The target is bacterial holo-[acyl-carrier-protein] synthase, the enzyme that attaches a phosphopantetheine arm to acyl carrier protein. Its site is a mostly helical surface where arginines mingle with aromatic and aliphatic side chains.

Target sequence: MITGIGVDIIQLRRIKNAIERWQERFISRVYTQGEINYCRRQKMEFIHFAARFAAKEATMKALGRRVGWENIEIINDERGKPSIKLSDGVRGVAMEQQAEKIFLSLSHDGAYAIAQVVTTK

Starting design, an 87-residue minibinder: MSRAQELRELLLGAIEEARKHGDSLTLTLLIEVLAEVMSGKARQAVRMLEDIMELRVEGKTPPEELRELISRAIAVAEEVAEELEGQ

Predicted complex (target, then binder):
Amino acid sequence: MITGIGVDIIQLRRIKNAIERWQERFISRVYTQGEINYCRRQKMEFIHFAARFAAKEATMKALGRRVGWENIEIINDERGKPSIKLSDGVRGVAMEQQAEKIFLSLSHDGAYAIAQVVTTK
Amino acid sequence: MSRAQELRELLLGAIEEARKHGDSLTLTLLIEVLAEVMSGKARQAVRMLEDIMELRVEGKTPPEELRELISRAIAVAEEVAEELEGQ
């Protein structure tokens, strides 16, 4: 049973400019070290940073609660498939929202990144 | 109300306006400005606020209310910075 839905769209150039102008102040605020390492290994790193920003926002919308950026981590399997990992501190919020399973889909087109999150029991 | 207290209240107002409009990127940047202000770095806060205002944070004009709060915060931050820099 679906218990939450969240979607977010972000302009790639907004994220690119934030990273270029604010550097570690922005990056450290939003992304985990694992995410930073993953994104910087990619050929078009700003697409991956933007997608993760959108994914974190979509997750908070699906949960109906705002939590810290670092508590929502996007991880990739060996084939590059993304999924959501919640920190232990957010687990209580997820249980209150009956979000036992969290599914993520990402897309981009060169100008925008979009993320959709669905939570289920 | 002191100028430093006024600055903090203006920044909190701007943060709330960014939240209301779903502008999570601007919200995140304003939180960093608030952190600099709380550390007593008013001159740096001026620079950061001008950066936010000048860039319009990519292809989107901020709502009038948000722009007004940021502009006022810049002016007050300049005054706080001058006070801290020793007249």

All structures and binding effects here are computed, not measured. The binder's second helix lies against target W22, F26 and F53, while its third helix meets target R21, W22 and R25. Each trial edits the baseline, meaning the best design so far. Residues belong to the binder unless marked as the target's.

Trial 1 is D23E/D51T/E58R. D23 and D51 form salt bridges with target R14 and R21 respectively, and E58 hydrogen-bonds to target N17. The prediction: a worse binder. The variant has no reliable placement on the target. Removing two acids and adding an arginine probably suits this positive surface poorly.

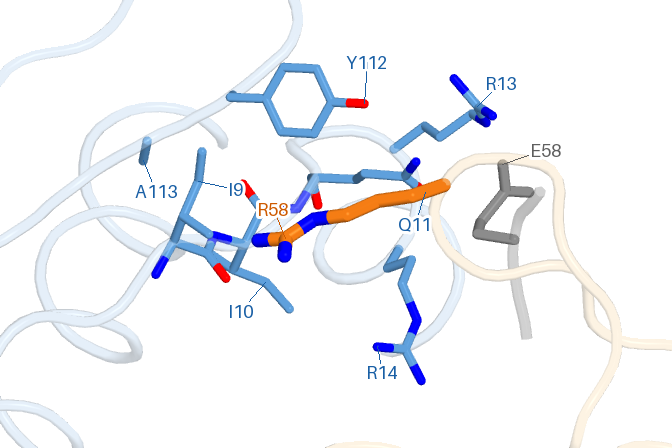
E58R overlaid on the baseline pose near target Q11, R13 and R14, with the old side chain gray, the new one orange and target residues blue. These views use one predicted model apiece and draw its polar contacts as dashes; only those that persist from model to model count as bonds in the text.

Trial 2 is L29Y/Q44L/E58S. L29 in helix 2 rests on target W22, Q44 in helix 3 touches target R25, and E58 bonds to target N17. Predicted affinity falls relative to the baseline. How the variant docks is uncertain, so contacts cannot explain the loss.

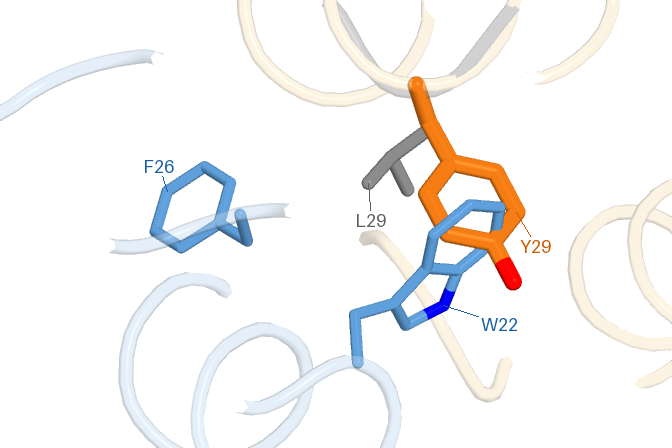
L29Y overlaid on the baseline pose beside target W22 and F26.

Trial 3 is L27E/E32V/L55F. In helix 2, L27 has no steady partner and E32 forms a salt bridge with target R29, while loop residue L55 grazes target R21. The combination appears to improve modelled binding greatly and becomes the baseline. E27 pairs with target R66, V32 nestles against target W22, R25 and R29, and F55 covers target N17, A18 and R21. A new charge pair and more nonpolar packing plausibly outweigh the lost bridge, though no single edit can take the credit.

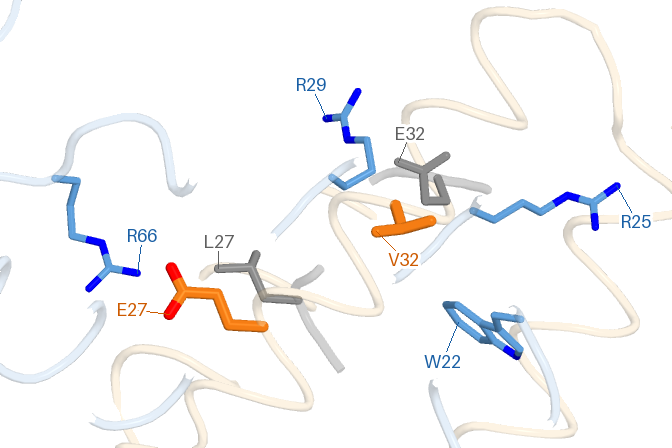
E32V and L27E with target W22, R25, R29 and R66.

Trial 4 is E36T/F55M/R56Q. E36 in helix 2 pairs with target R25, F55 covers target N17, A18 and R21, and R56 has no lasting contact. In predicted binding, this is a large step backward. No dependable complex emerges. Losing the acid beside target R25 is one possible cause.

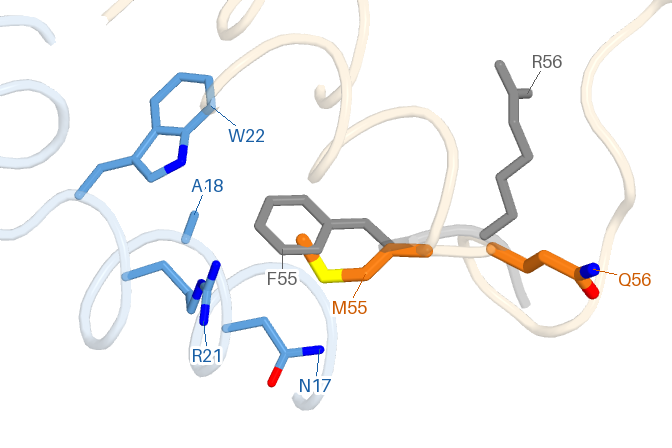
F55M and R56Q overlaid on the baseline pose near target N17, A18, R21 and W22.

Trial 5 is Q44E/M48I/V57E. Q44 touches target R25, M48 spans target W22 and R25, and loop residue V57 meets target Q11. The computed result: a worse binder. E44 gains a salt bridge to target R25, but I48 reaches only target W22, and the binder's E57 merely brushes target R13. L29 also leaves target W22, suggesting that the added charge pair does not repay the lost packing.

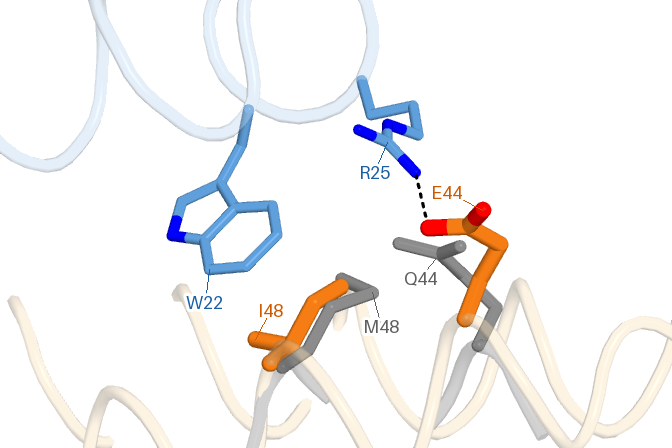
M48I and Q44E with target W22 and R25.

Trial 6 is E27L/V33G/E36W, all in helix 2. E27 and E36 pair with target R66 and R25, and V33 touches target W22. Expected affinity falls steeply, and the bound position is unresolved. Two salt-bridging acids are gone and glycine tends to destabilize helices, so several causes are plausible.

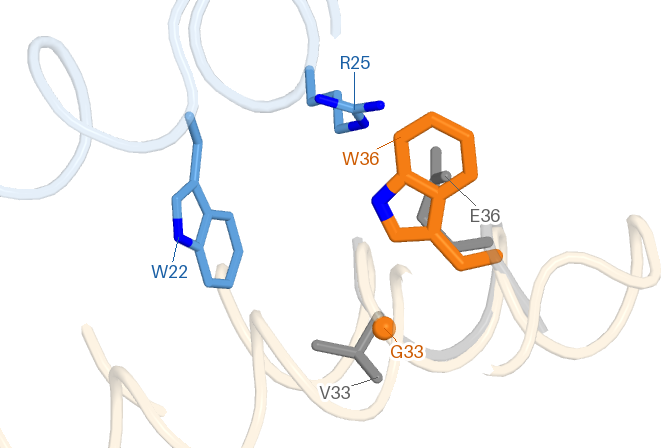
E36W and V33G overlaid on the baseline pose beside target W22 and R25.

Trial 7 is L69A, at a helix 4 position with no steady target contact. It appears to have no real effect on predicted binding, and the baseline stays. A69 also has no partner, which probably explains the tolerance.

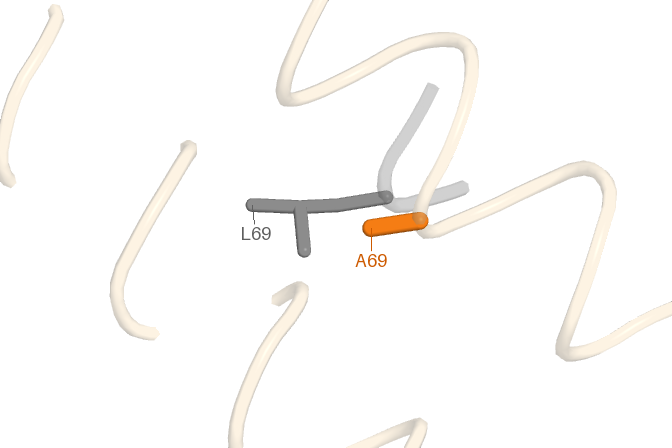
L69A, with no target residue near enough to draw.

Trial 8 is L25F/T26W/M48F. L25 sits among target I10, R14, I15, F26 and F53, T26 hydrogen-bonds to target R14, and M48 spans target W22 and R25. For modelled binding, this is a major setback. No trustworthy pose is found. Three larger aromatic side chains may overcrowd the interface.

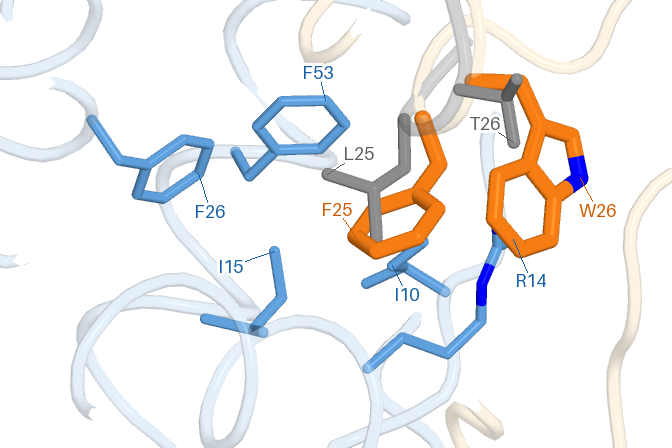
L25F and T26W overlaid on the baseline pose among target I10, R14, I15, F26 and F53.

Trial 9 is V32S, replacing the valine against target W22, R25 and R29. The prediction: a far worse binder, with no settled docking position. This lone edit shows that position 32 matters. Small, polar serine presumably cannot cover the tryptophan ring and the arginines' hydrocarbon stems as valine does.

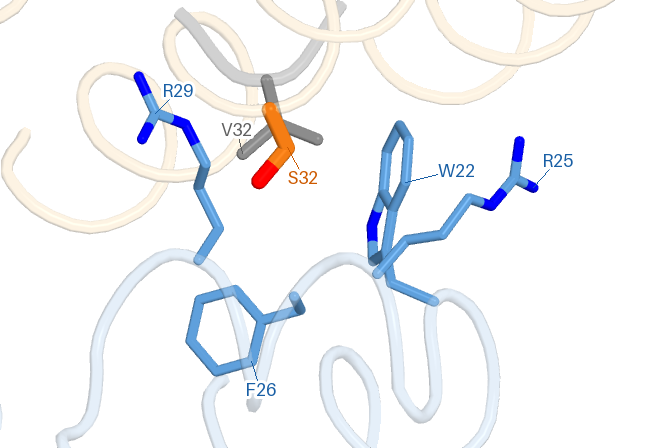
V32S with target W22, R25, F26 and R29.

Trial 10 is Q44K/I52F/F55L. Q44 touches target R25, I52 in helix 3 touches target W22, and F55 covers target N17, A18 and R21. Computed affinity falls. K44 puts positive charge near target R25, F52 scarcely reaches target W22, and L55 keeps only target N17. Repulsion and thinner packing may both contribute.

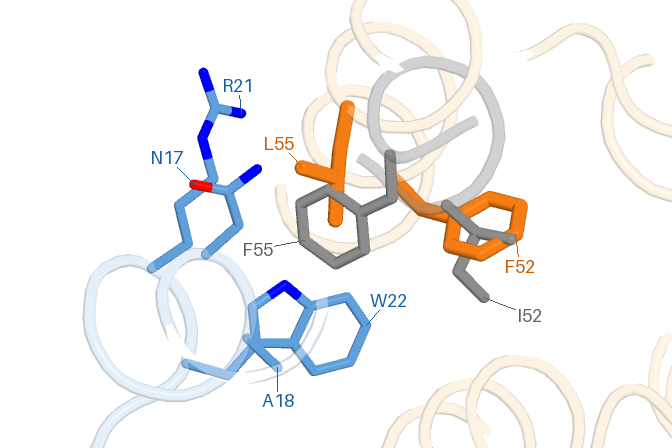
F55L and I52F with target N17, A18, R21 and W22.

Trial 11 is D23L, replacing the loop acid paired with target R14. It appears to impair modelled binding. Leucine finds no steady partner, and T26 loses its hydrogen bond to the same arginine. The likely lesson is that this arginine favors a negative charge at position 23.

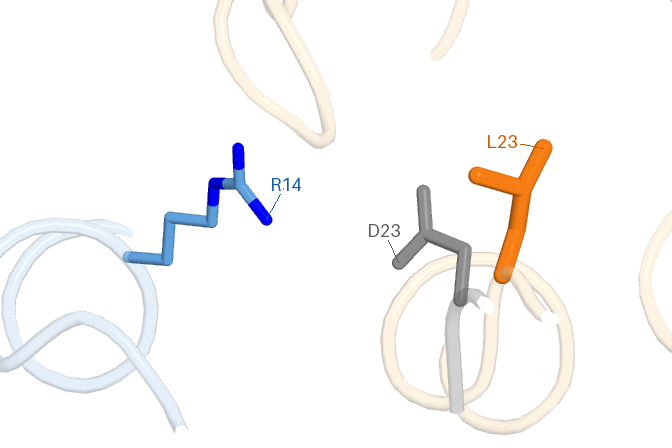
D23L with target R14.

Trial 12 is E27D/L29F/M48K. E27 pairs with target R66, L29 lies on target W22 and F26, and M48 spans target W22 and R25. In predicted binding, this is a long step back from the baseline. The pose is unreliable, leaving a shorter acid, a bulkier ring and a positive charge near target R25 all as possible causes.

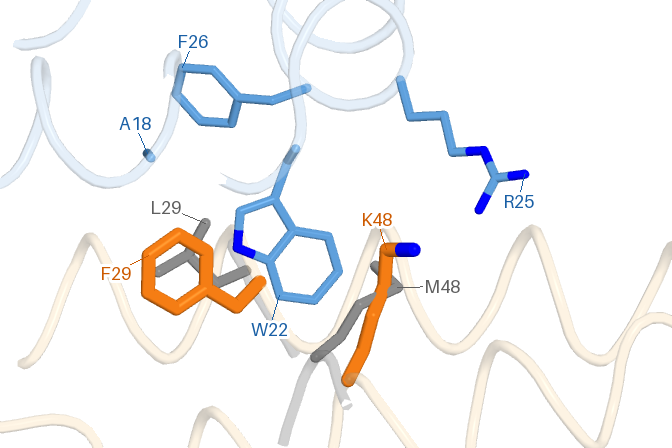
L29F and M48K with target A18, W22, R25 and F26.

Trial 13 is K20E/S24A/F55M. K20 in helix 1 has no steady contact, S24 in helix 2 touches target E57, and F55 covers target N17, A18 and R21. The computed result: essentially no change in binding, so the edits are not kept. E20 stays unpaired, A24 meets target F53, E57 and W69, and M55 retains target N17 and R21. Methionine seems an adequate substitute here, which points toward the other edits in trial 4.

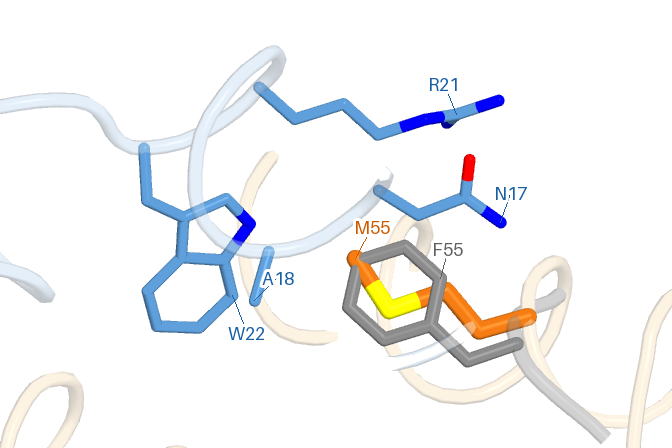
F55M with target N17, A18, R21 and W22.

Trial 14 is T26Q, replacing the helix 2 threonine that hydrogen-bonds to target R14. Predicted affinity rises, and the variant becomes the baseline. Q26 only skims that arginine. Elsewhere, V57 settles onto target A18 and R21, F55 leaves target N17, and R56 approaches the like-charged target R21. The shifted loop packing or glutamine's greater helix propensity may help, but the contacts give no clear explanation.

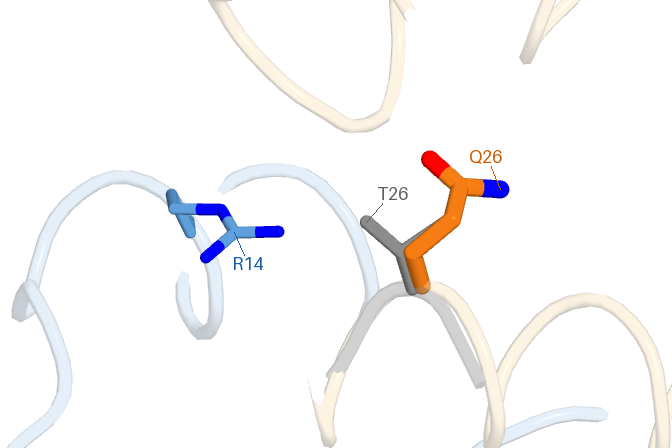
T26Q with target R14.

Trial 15 is L25F/V33A/I52V. L25 sits among target I10, R14, I15, F26 and F53, while V33 and I52 touch target W22. The set appears to impair computed binding severely. F25 keeps leucine's partners and adds target A18, and V52 still reaches target W22, but A33 loses contact. Crowding at position 25 or poorer cover of the tryptophan could be responsible.

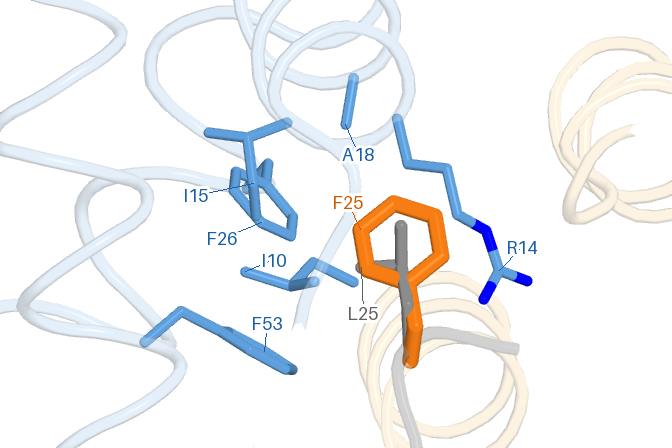
L25F among target I10, R14, I15, A18, F26 and F53.

Trial 16 is T28A, at a helix 2 position against target F53 and W69. In predicted binding, it is neither a gain nor a loss, and the baseline stays. Alanine touches both rings too, so threonine's hydroxyl seems dispensable.

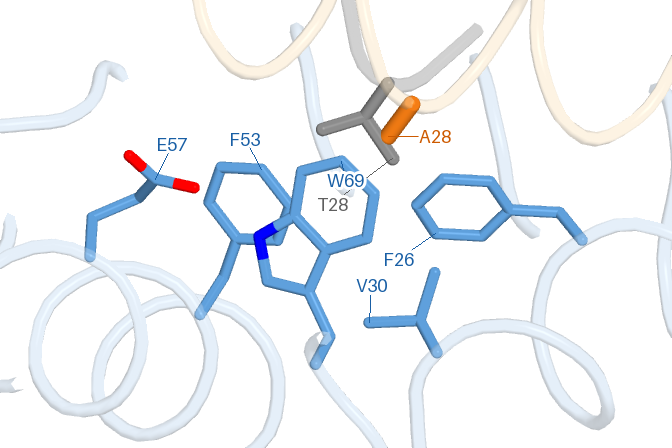
T28A with target F26, V30, F53, E57 and W69.

Trial 17 is L29Q/E50Y/G59A. L29 lies on target W22 and F26, E50 in helix 3 has no steady partner, and loop residue G59 grazes target N17. The prediction: a much worse binder. Q29 keeps only target W22, Y50 makes no lasting contact, and A59 meets target R14, while V57 leaves target A18 and R21. A polar amide in the aromatic patch is a plausible cost, although the loop changes too.

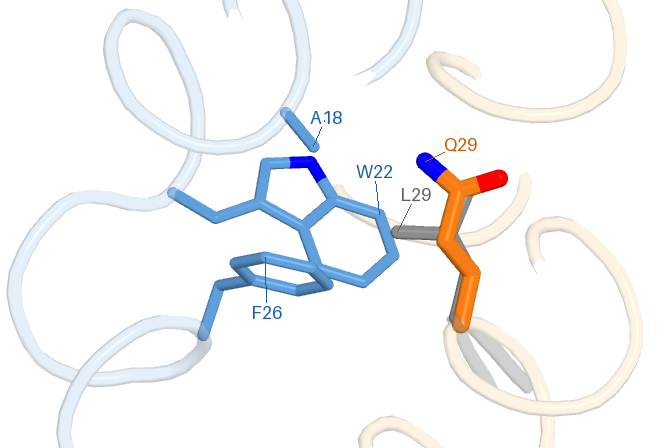
L29Q with target A18, W22 and F26.

Trial 18 is E36Q/I52V/V57M. E36 pairs with target R25, I52 touches target W22, and V57 rests on target A18, R21 and W22. Modelled affinity falls sharply, and no convincing bound arrangement emerges. Neutralizing the acid while resizing two side chains around the tryptophan may disrupt both charge pairing and fit.

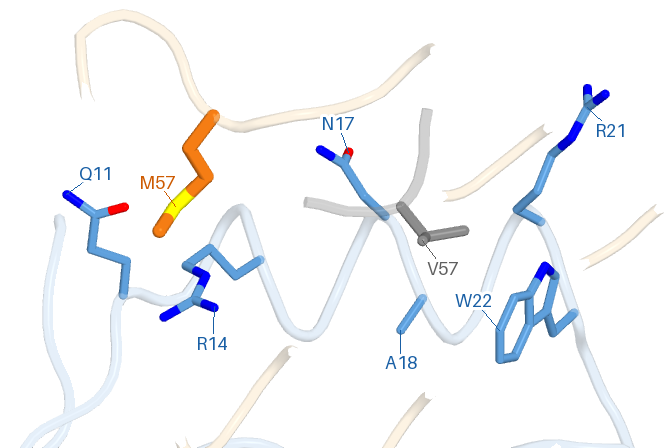
V57M overlaid on the baseline pose near target A18, R21 and W22.

The best design is that of trial 14, which carries T26Q/L27E/E32V/L55F. It is predicted to bind far better than the start, and its interface is modelled with confidence.

Final sequence: MSRAQELRELLLGAIEEARKHGDSLQETLLIVVLAEVMSGKARQAVRMLEDIMEFRVEGKTPPEELRELISRAIAVAEEVAEELEGQ

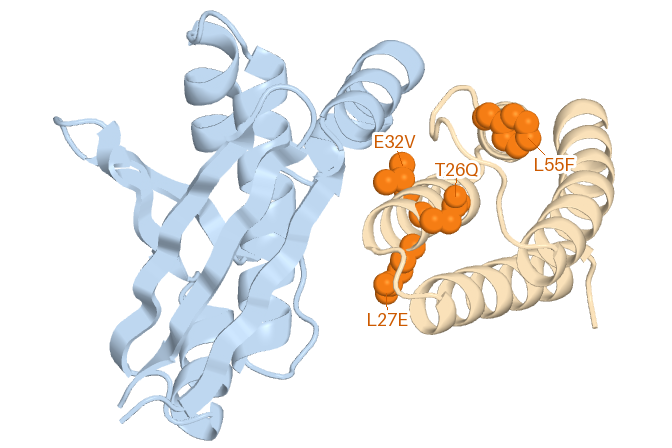
The final complex, with the target pale blue, the binder pale orange and side chains that differ from the start as orange spheres.

The predictions favor a binder that lays medium-sized nonpolar side chains over the target's aromatic patch. L25 sits among target I10, I15, F26 and F53, while L29, V32, V33, M48, I52 and V57 surround target W22. Around this core they favor acids facing arginines: D23 and E58 for target R14, E27 for target R66, E36 for target R25 and D51 for target R21. Single edits support V32 and D23, whereas the others rest on contacts and combined edits. Glutamine is preferred to threonine at position 26, positions 24 and 28 appear to accept alanine, and position 55 seems to tolerate methionine.

The predictions argue against removing those acids, adding positive charge near the target's arginines, or putting polar side chains in the core. Combinations that shrink core residues or swap them for aromatic rings also fare poorly, so the favored core keeps both its nonpolar character and its size.